# Antibody recognition of a RelE/ParE-family toxin, residue by residue

Target, a type II toxin-antitoxin system RelE/ParE family toxin from Chitinophagaceae (possibly one domain of it): MIYNVVFSDRSRKELEESWAWYEERQYGLGDRFSEAVINVIEQIETDPDKGLSRNTRFREAIVKTFPFLVIYRVDKQDKVIFIHSIFHSNRNPRGKYKV

Starting antibody Fv, heavy chain (VH) then light chain (VL): VH: QVQLKESGPGLVAPSQSLSITCTVSGLSLDDSIFNWVRQPPGKGLEWLGMIDDDDFKTYNSTLKSRLSISKDNSKSQIFLKMNSLQTIDDARYYCVRQLDDDEPYDYWGQGTLVTVSA VL: QAVVTQESALTTSPGETVTLTCRSSTGAVTDNNSANWVQEKPDHLFTGLIGATSNRAPGVPARFSGSLIGDKAALTITGAQTEDEAIYFCALLENDTIVFGGGTKLTVL

A model of the two together, with the target as the first chain:
Amino acid sequence: MIYNVVFSDRSRKELEESWAWYEERQYGLGDRFSEAVINVIEQIETDPDKGLSRNTRFREAIVKTFPFLVIYRVDKQDKVIFIHSIFHSNRNPRGKYKV
Amino acid sequence: QVQLKESGPGLVAPSQSLSITCTVSGLSLDDSIFNWVRQPPGKGLEWLGMIDDDDFKTYNSTLKSRLSISKDNSKSQIFLKMNSLQTIDDARYYCVRQLDDDEPYDYWGQGTLVTVSA
Amino acid sequence: QAVVTQESALTTSPGETVTLTCRSSTGAVTDNNSANWVQEKPDHLFTGLIGATSNRAPGVPARFSGSLIGDKAALTITGAQTEDEAIYFCALLENDTIVFGGGTKLTVL
Repeated sequence: MIYNVVFSDRSRKELEESWAWYEERQYGLGDRFSEAVINVIEQIETDPDKGLSRNTRFREAIVKTFPFLVIYRVDKQDKVIFIHSIFHSNRNPRGKYKV
Repeated sequence: QVQLKESGPGLVAPSQSLSITCTVSGLSLDDSIFNWVRQPPGKGLEWLGMIDDDDFKTYNSTLKSRLSISKDNSKSQIFLKMNSLQTIDDARYYCVRQLDDDEPYDYWGQGTLVTVSA
Repeated sequence: QAVVTQESALTTSPGETVTLTCRSSTGAVTDNNSANWVQEKPDHLFTGLIGATSNRAPGVPARFSGSLIGDKAALTITGAQTEDEAIYFCALLENDTIVFGGGTKLTVL
């Protein structure tokens, strides 16, 4: 079953900023970061319930190699995976679910 | 001060639908999670579902085929609809606020009693 | 469906420390279960005490604390008072559903 993946404004900005941060440190590293995020999202599409549930709204999945989590929710009725945040693990965890 | 007040039909015939309205004062619906919880007579609590500020909804997995939660921000109202009631659905129904995912269920309405009777 | 189990009744005395527990049929309770504690007093008066295992609501007396003890969530009342006589419910996140325990009737004599 195919879900539509939708990025929040927050997650889109975080992805762009983190891509730029890594690319500035090493040519091609931003692309590797983005590929790692895309790979996690593809796994979520295959098994939306695989991510760790921490509350009634959100699940989280670990980005391989990079210190990030994909924080998402699943609307099974409308077939949407909503990517809320690409969250850096060193940030204050109380900000995980904020807009 | 924050108040939640449930208003419902009191008595419902078997197989009919239940509609309950929670009227909220003292806070905006845009900054909270609202939950529906019921308590059958002489029994414990059962969570029914929630709606957040972004209209995202999650339902009790055992009941979700019969439940619908919605809201009207302009009226400060949250709605519960439950289909196909039977006597096992006798309960006091509560509207419950939660500020955020990691916060307690801090504000409760007084509850409205619903009895399913032929 | 998960079953959440609490002691049905406990008795304590003023000034004593009492611990109420909350067990899941599906396994050990962890922070991922986001344990909540709710107090019910007569005439359906509900007060939220604890969220996310240990997060005390504003205005709740400091004698109430939430924790994990072994495989269970726990509510500890340090120095119980007569007004703490109530029914206490725990709630655990099980998958995408909140599941309440049956409640513990606490008597303070």

## The target surface

The site centered on the target's loop from Leu52 to Phe58. Beside it lay strand residues Arg59, Arg73, Val74 and Asp75, the helical pair Pro93 and Arg94, and the segment Tyr97 to Val99. It is a strongly basic patch, with arginines at 54, 57, 59, 73 and 94 and a lysine at 98. The starting antibody carried runs of aspartate in CDR-H2 and CDR-H3, but its placement on the toxin could not be predicted with confidence.

None of this was measured at the bench: poses and effects alike are a structure model's predictions, and whether any of these antibodies binds is unknown. Residues are numbered sequentially along each chain.

## CDR-H1, CDR-H2, CDR-H3 and the light-chain loops

The first mutant paired heavy Phe34Val in CDR-H1 with light Asn32Gly in CDR-L1. Against the parent sequence, it likely lost on binding, and the parent was kept. Neither version gave contacts firm enough to interpret. One inference is that glycine, having no side chain, gave up a polar group that could have met the target.

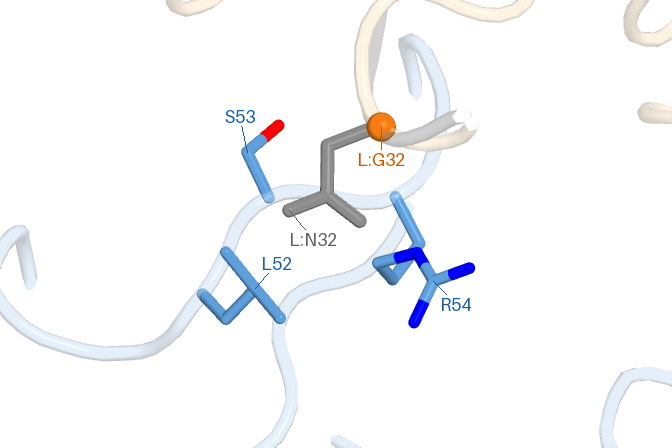
Light Asn32Gly near target Leu52, Ser53 and Arg54, with the old side chain in gray, the new one in orange and the target residues in blue. The close-ups each come from a single predicted structure, whose polar contacts are dashed; only those that persist from model to model count as bonds in the text.

The next mutant joined heavy Asp54Arg + heavy Phe56Leu, both in CDR-H2, with light Asp96Lys in CDR-L3. As for these three substitutions, the binder was predicted to end up binding worse, so the parent sequence stood. No reliable contacts were available before or after. Two acids had become bases, and repulsion from the arginine-rich target is a reasonable inference.

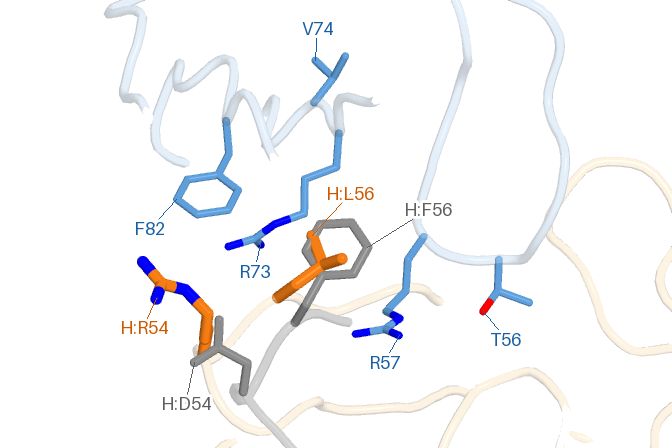
Heavy Asp54Arg and Phe56Leu, drawn with target Thr56, Arg57, Arg73, Val74 and Phe82.

Heavy Asp101Leu in CDR-H3 was then combined with light Ser34Phe in CDR-L1. Grafting the pair onto the parent sequence was predicted to loosen its grip on the target, and neither was carried forward. The pose remained uncertain on both sides of the comparison. Leucine removed a negative charge that could have suited the basic surface, though the two effects cannot be separated.

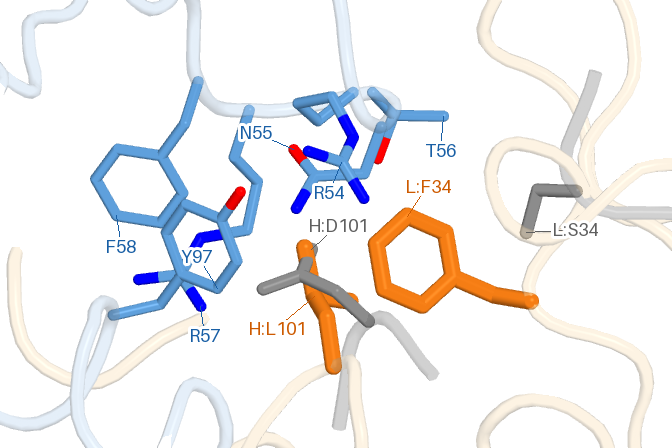
Heavy Asp101Leu and light Ser34Phe, drawn with target Arg54, Asn55, Thr56, Arg57, Phe58 and Tyr97.

Another mutant carried heavy Ile33Pro in CDR-H1, heavy Asp101Asn in CDR-H3 and light Leu93Tyr in CDR-L3. In this mutant, predicted recognition of the target was poorer, and the parent sequence was retained. With no dependable contacts, the cause stays open. Proline restricts the backbone and may have disturbed CDR-H1, but any of the three could be responsible.

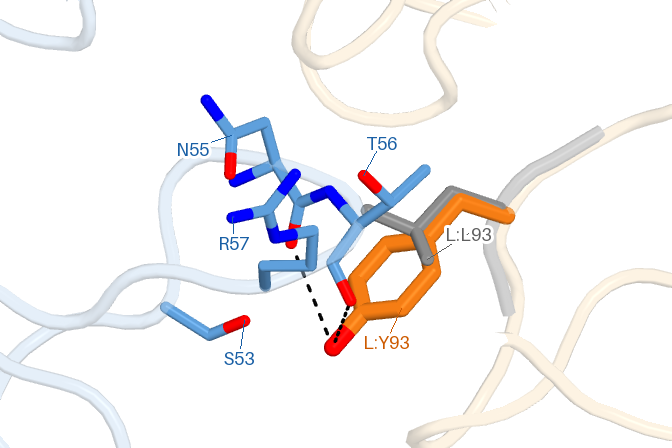
Light Leu93Tyr near target Ser53, Asn55, Thr56 and Arg57, with the old binder laid onto the new pose.

Heavy Asp52Glu + Asp54Glu + Asp101Ser followed, two changes in CDR-H2 and one in CDR-H3. Against the parent sequence, this mutant likely lost on binding and was set aside. The model offered no trustworthy contacts for either version. The glutamates kept their charge while serine did not, so the lost acid at 101 is one possible reason; the longer side chains are another.

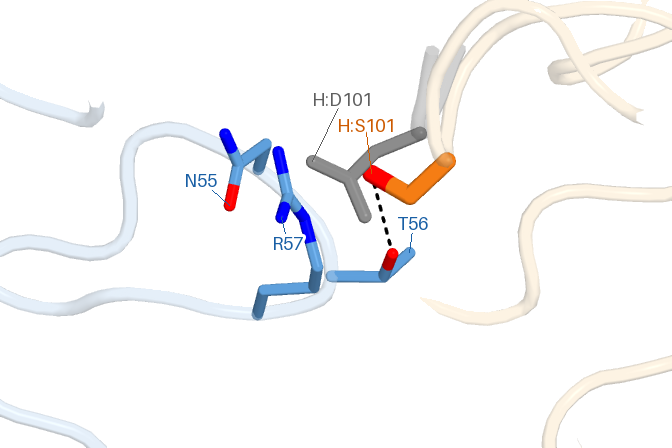
Heavy Asp101Ser near target Asn55, Thr56 and Arg57, with the old binder laid onto the new pose.

Heavy Asp54Asn + Asp101Asn neutralized one acid in each of the same two loops. As for this pair, the binder was predicted to end up binding worse, and the parent sequence went forward unchanged. Again the contacts were too uncertain to read. Asparagine is close to aspartate in size, so the missing charge is the likelier inference.

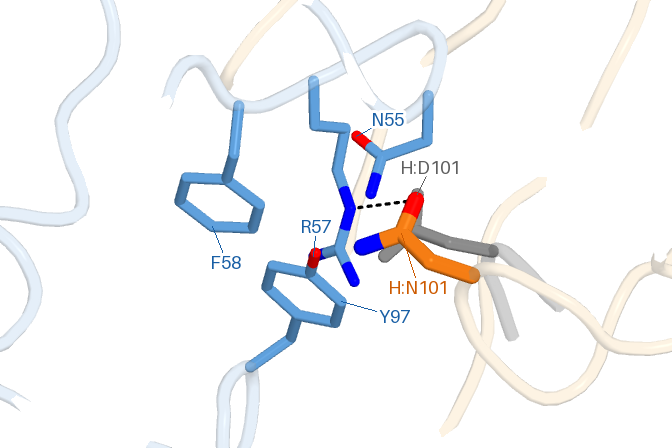
Heavy Asp101Asn, drawn with target Asn55, Arg57, Phe58 and Tyr97.

In CDR-H2, heavy Asp52Leu was paired with heavy Phe56Tyr. Grafting both onto the parent sequence was predicted to loosen its grip on the target; the parent stayed in place. No settled contacts showed why. Tyrosine preserved the aromatic ring, whereas leucine removed an acid, which makes position 52 a plausible but unproven source of the loss.

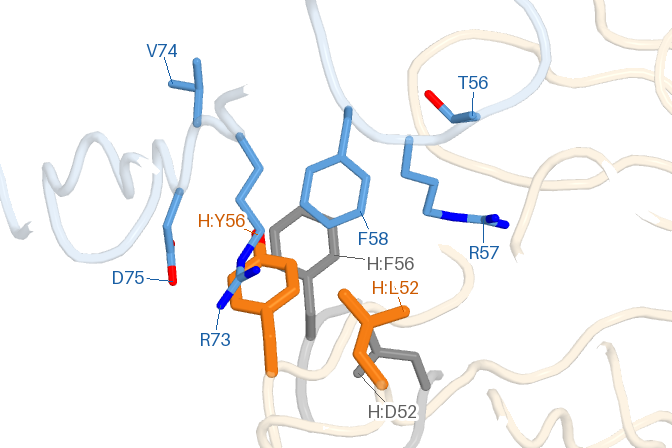
Heavy Asp52Leu and Phe56Tyr, drawn with target Thr56, Arg57, Phe58, Arg73, Val74 and Asp75.

Heavy Ile33Asp in CDR-H1 and heavy Asp101Trp in CDR-H3 were joined by light Ser34Gln in CDR-L1. In this mutant, predicted recognition of the target was poorer, so the parent sequence remained. Neither pose was reliable. The new aspartate did not make up for the rest; tryptophan's bulk and neutrality at 101 may have been the problem, but the substitutions were not tested separately.

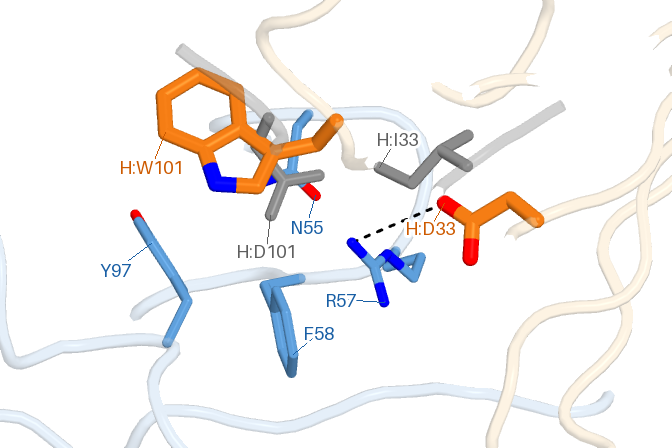
Heavy Ile33Asp and Asp101Trp, drawn with target Asn55, Arg57, Phe58 and Tyr97.

## CDR-L3 position 96 and the Ser53–Arg59 stretch

Light Asp96Leu was made alone. Against the parent sequence, it likely won on binding, and it became the new parent. A defined set of contacts now appeared: Leu96 hydrogen-bonded through its backbone to target Ser53, while its side chain lay against Ser53, Thr56 and Arg59. The inference is that an apolar side chain suited this packing better than a charged one.

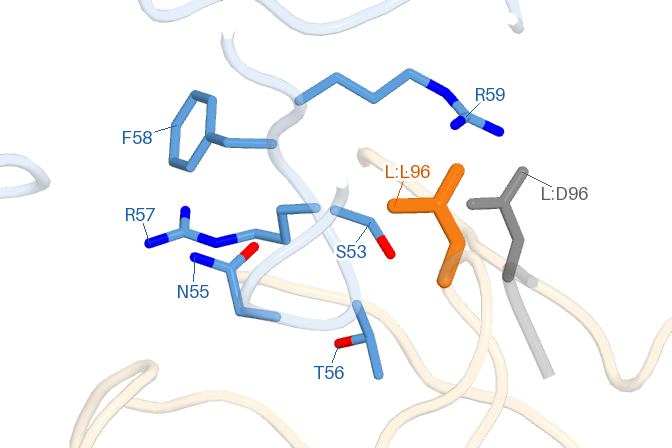
Light Asp96Leu, drawn with target Ser53, Asn55, Thr56, Arg57, Phe58 and Arg59.

## CDR-H2 and CDR-H3 over Arg57, Arg94 and Tyr97

Heavy Asp53Glu in CDR-H2, heavy Asp100Leu in CDR-H3 and light Ser34Asp in CDR-L1 came next. As for this trio, the binder was predicted to end up binding far better, and all three were carried forward.

Heavy Asp53 had only grazed target Arg57; Glu53 formed a salt bridge with it, perhaps because its side chain is longer. Heavy Asp100 gave up its own salt bridge with Arg57, and Leu100 packed against target Tyr97 and Lys98 instead. Light residue 34 stayed peripheral, near target Arg54 and now Asn55.

Unchanged residues shifted too. Heavy Asp101 packed on target Phe58, and heavy Asp102 packed on Tyr97 and paired with Arg94, while heavy Asp54 lost its salt bridge with Arg73. The gain belongs to the combination.

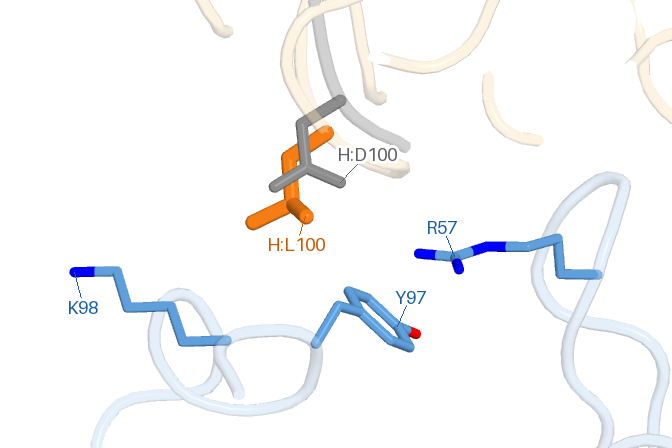
Heavy Asp100Leu, drawn with target Arg57, Tyr97 and Lys98.

Heavy Glu53Trp was then tested with light Asn95Gly in CDR-L3. Grafting the two onto the parent sequence was predicted to loosen its grip on the target severely, and the parent was kept. Glu53 had paired with target Arg57, and light Asn95 had hydrogen-bonded to Arg59; the mutant held no confident placement. Neither replacement side chain could restore those polar interactions, a likely but shared explanation.

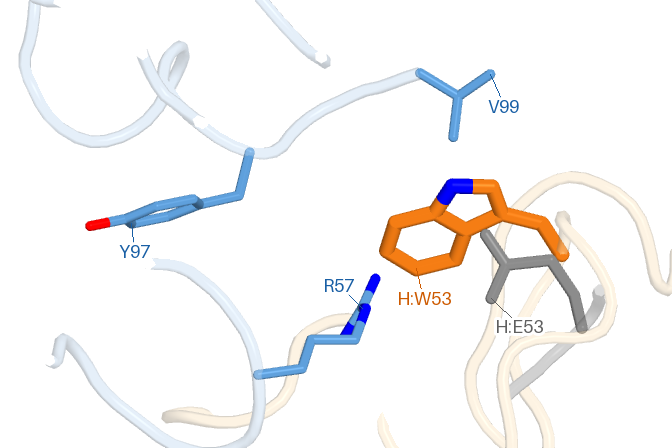
Heavy Glu53Trp, drawn with target Arg57, Tyr97 and Val99.

Heavy Leu100Asp was combined with light Leu93Phe + Leu96Asp. In this mutant, predicted recognition of the target was far poorer, and the parent sequence stood.

Heavy Asp100 gained salt bridges with target Arg57 and Lys98 but lost Leu100's packing on Tyr97 and Lys98. Light Asp96 bonded to Ser53 and Arg59 but no longer packed on Thr56. Light Phe93 still covered Ser53 to Thr56. Elsewhere, light Asn32 left Leu52 and light Asn95 lost its hydrogen bond to Arg59. Perhaps the new charges did not repay the lost apolar packing; the contacts alone do not settle it.

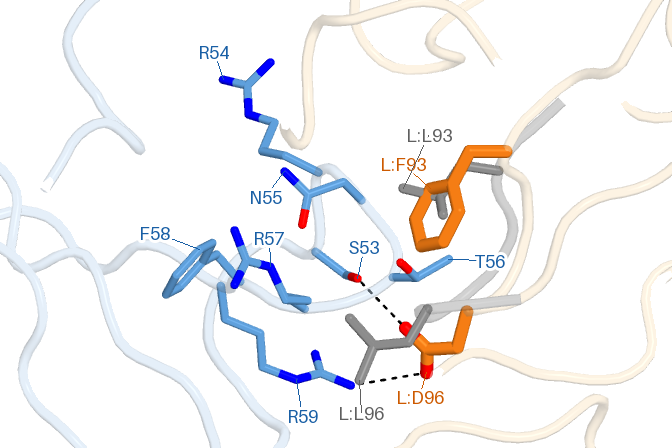
Light Leu93Phe and Leu96Asp, drawn with target Ser53, Arg54, Asn55, Thr56, Arg57, Phe58 and Arg59.

Heavy Asp54Glu + Asp101Asn returned to two acidic positions. Against the parent sequence, this mutant likely lost on binding by a wide margin and was dropped. Asp54 had merely skimmed target Arg73, but Asp101 had packed on Asn55, Phe58 and Tyr97 and paired with Arg57. The confident pose disappeared. Asparagine cannot form that salt bridge, so position 101 is the likelier culprit, though not an isolated one.

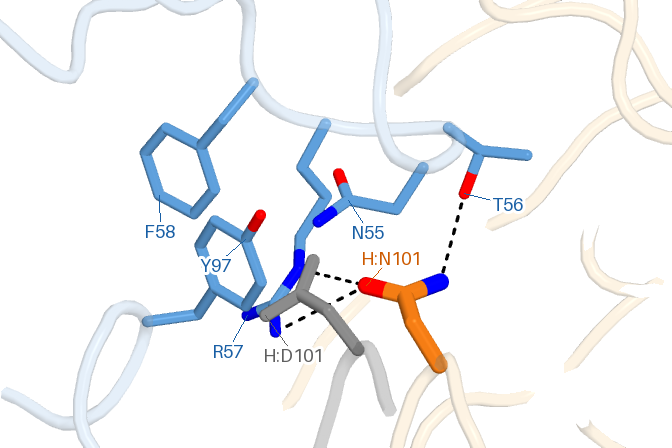
Heavy Asp101Asn, drawn with target Asn55, Thr56, Arg57, Phe58 and Tyr97.

Heavy Phe56Ile, in CDR-H2, was a single substitution. As for this change, the binder was predicted to end up binding far worse, and phenylalanine was kept. Its ring had packed across target Arg57, Arg73, Val74 and Asp75; with isoleucine, no dependable pose remained. The smaller, non-aromatic side chain probably covered this surface less well.

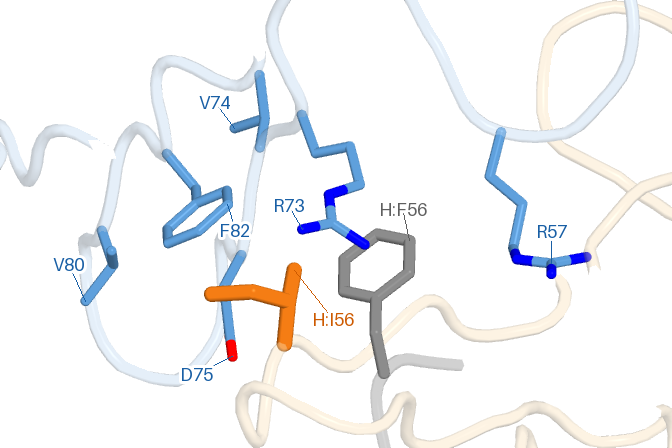
Heavy Phe56Ile, drawn with target Arg57, Arg73, Val74, Asp75, Val80 and Phe82.

Heavy Asp52His in CDR-H2 and heavy Asp102Asn in CDR-H3 were joined by light Asn55Gln in CDR-L2. Grafting these onto the parent sequence was predicted to loosen its grip on the target drastically, and none was adopted. Asp52 had packed on and paired with target Arg57, Asp102 had paired with Arg94 and touched Tyr97, and light Asn55 had rested on Arg94. The pose became unreliable. Losing two acids opposite arginines is a sensible inference, without assigning shares.

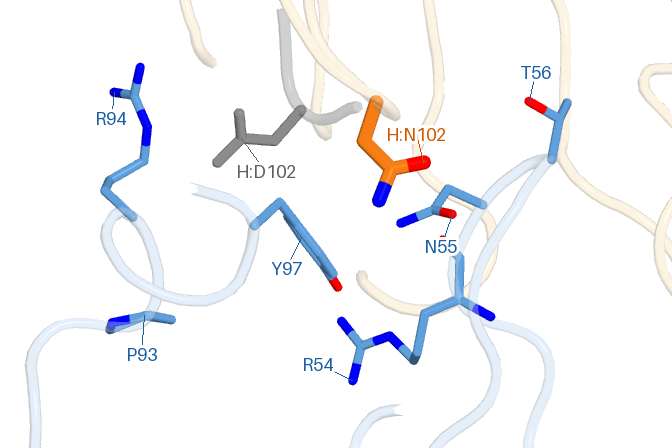
Heavy Asp102Asn near target Arg54, Asn55, Thr56, Pro93, Arg94 and Tyr97, with the mutant laid onto the earlier design's pose.

## CDR-L2 at Arg94

Light Asn55Gly tested that CDR-L2 position alone. In this mutant, predicted recognition of the target was far poorer, and the parent sequence was retained. Asn55 had packed on target Arg94, whereas Gly55 kept no steady contact. The missing side chain offers a partial explanation, but one modest contact hardly accounts for so large a drop.

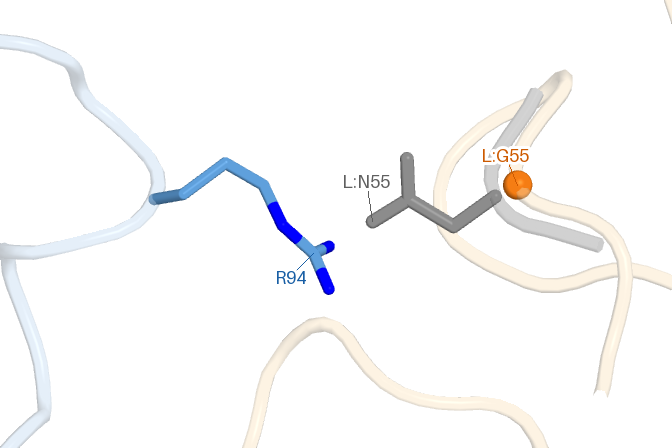
Light Asn55Gly, drawn with target Arg94.

## CDR-H2 and CDR-L3 around Arg54–Thr56

Heavy Thr58Asn in CDR-H2 was paired with light Leu93His in CDR-L3. Against the parent sequence, this mutant likely won on binding by a wide margin, and both substitutions were adopted.

Heavy Asn58 preserved the side-chain hydrogen bond to the backbone of target Thr56. Light His93 packed on Arg54 and Asn55 but gave up Leu93's contacts with Ser53 and Thr56. Light Leu96 gained packing on Arg57, while light Asn55 left Arg94. More polar side chains may suit this polar loop, but the contacts do not explain the size of the gain.

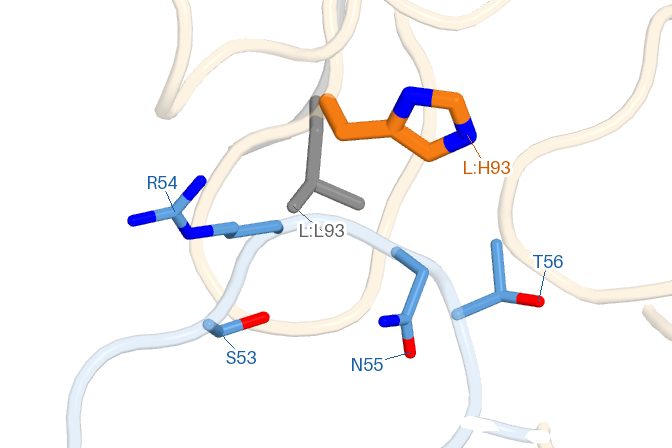
Light Leu93His, drawn with target Ser53, Arg54, Asn55 and Thr56.

This last mutant was the best overall, predicted to bind far better than the starting antibody and through a confidently modelled interface.

Final antibody Fv, heavy chain then light chain: VH: QVQLKESGPGLVAPSQSLSITCTVSGLSLDDSIFNWVRQPPGKGLEWLGMIDEDDFKNYNSTLKSRLSISKDNSKSQIFLKMNSLQTIDDARYYCVRQLLDDEPYDYWGQGTLVTVSA VL: QAVVTQESALTTSPGETVTLTCRSSTGAVTDNNDANWVQEKPDHLFTGLIGATSNRAPGVPARFSGSLIGDKAALTITGAQTEDEAIYFCALHENLTIVFGGGTKLTVL

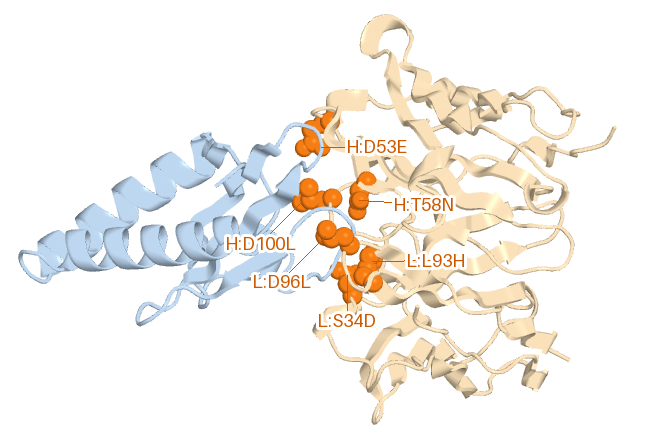
The whole final complex, with the target in pale blue, the binder in pale orange and the side chains that differ from the start as orange spheres.

## What this toxin surface wants from a binder

The predictions favor acids opposite the arginines. In the final model, heavy Asp52, Glu53 and Asp101 paired with target Arg57, and heavy Asp102 and Glu103 with Arg94. Replacing Asp101 with leucine, asparagine, serine or tryptophan always accompanied a loss, though never as a lone change.

Charge was not wanted everywhere. Light position 96 favored leucine, the clearest gain from a single substitution. Heavy position 100 also appeared to favor leucine, against target Tyr97 and Lys98, but its evidence comes only from combinations.

Heavy position 56 calls for phenylalanine over target Arg57, Arg73 and Asp75. Isoleucine failed alone in the predictions; leucine and tyrosine did so in company.

Around the target loop, the model favors keeping light Asn32 and Asn95 for Arg54 and Arg59, and heavy Asn58 with light His93 as a pair. Light Asn55 is best not cut to glycine, even though its contact with Arg94 was absent from the final model. Above all, avoid stripping acids that face arginines, or putting charge where leucine packs.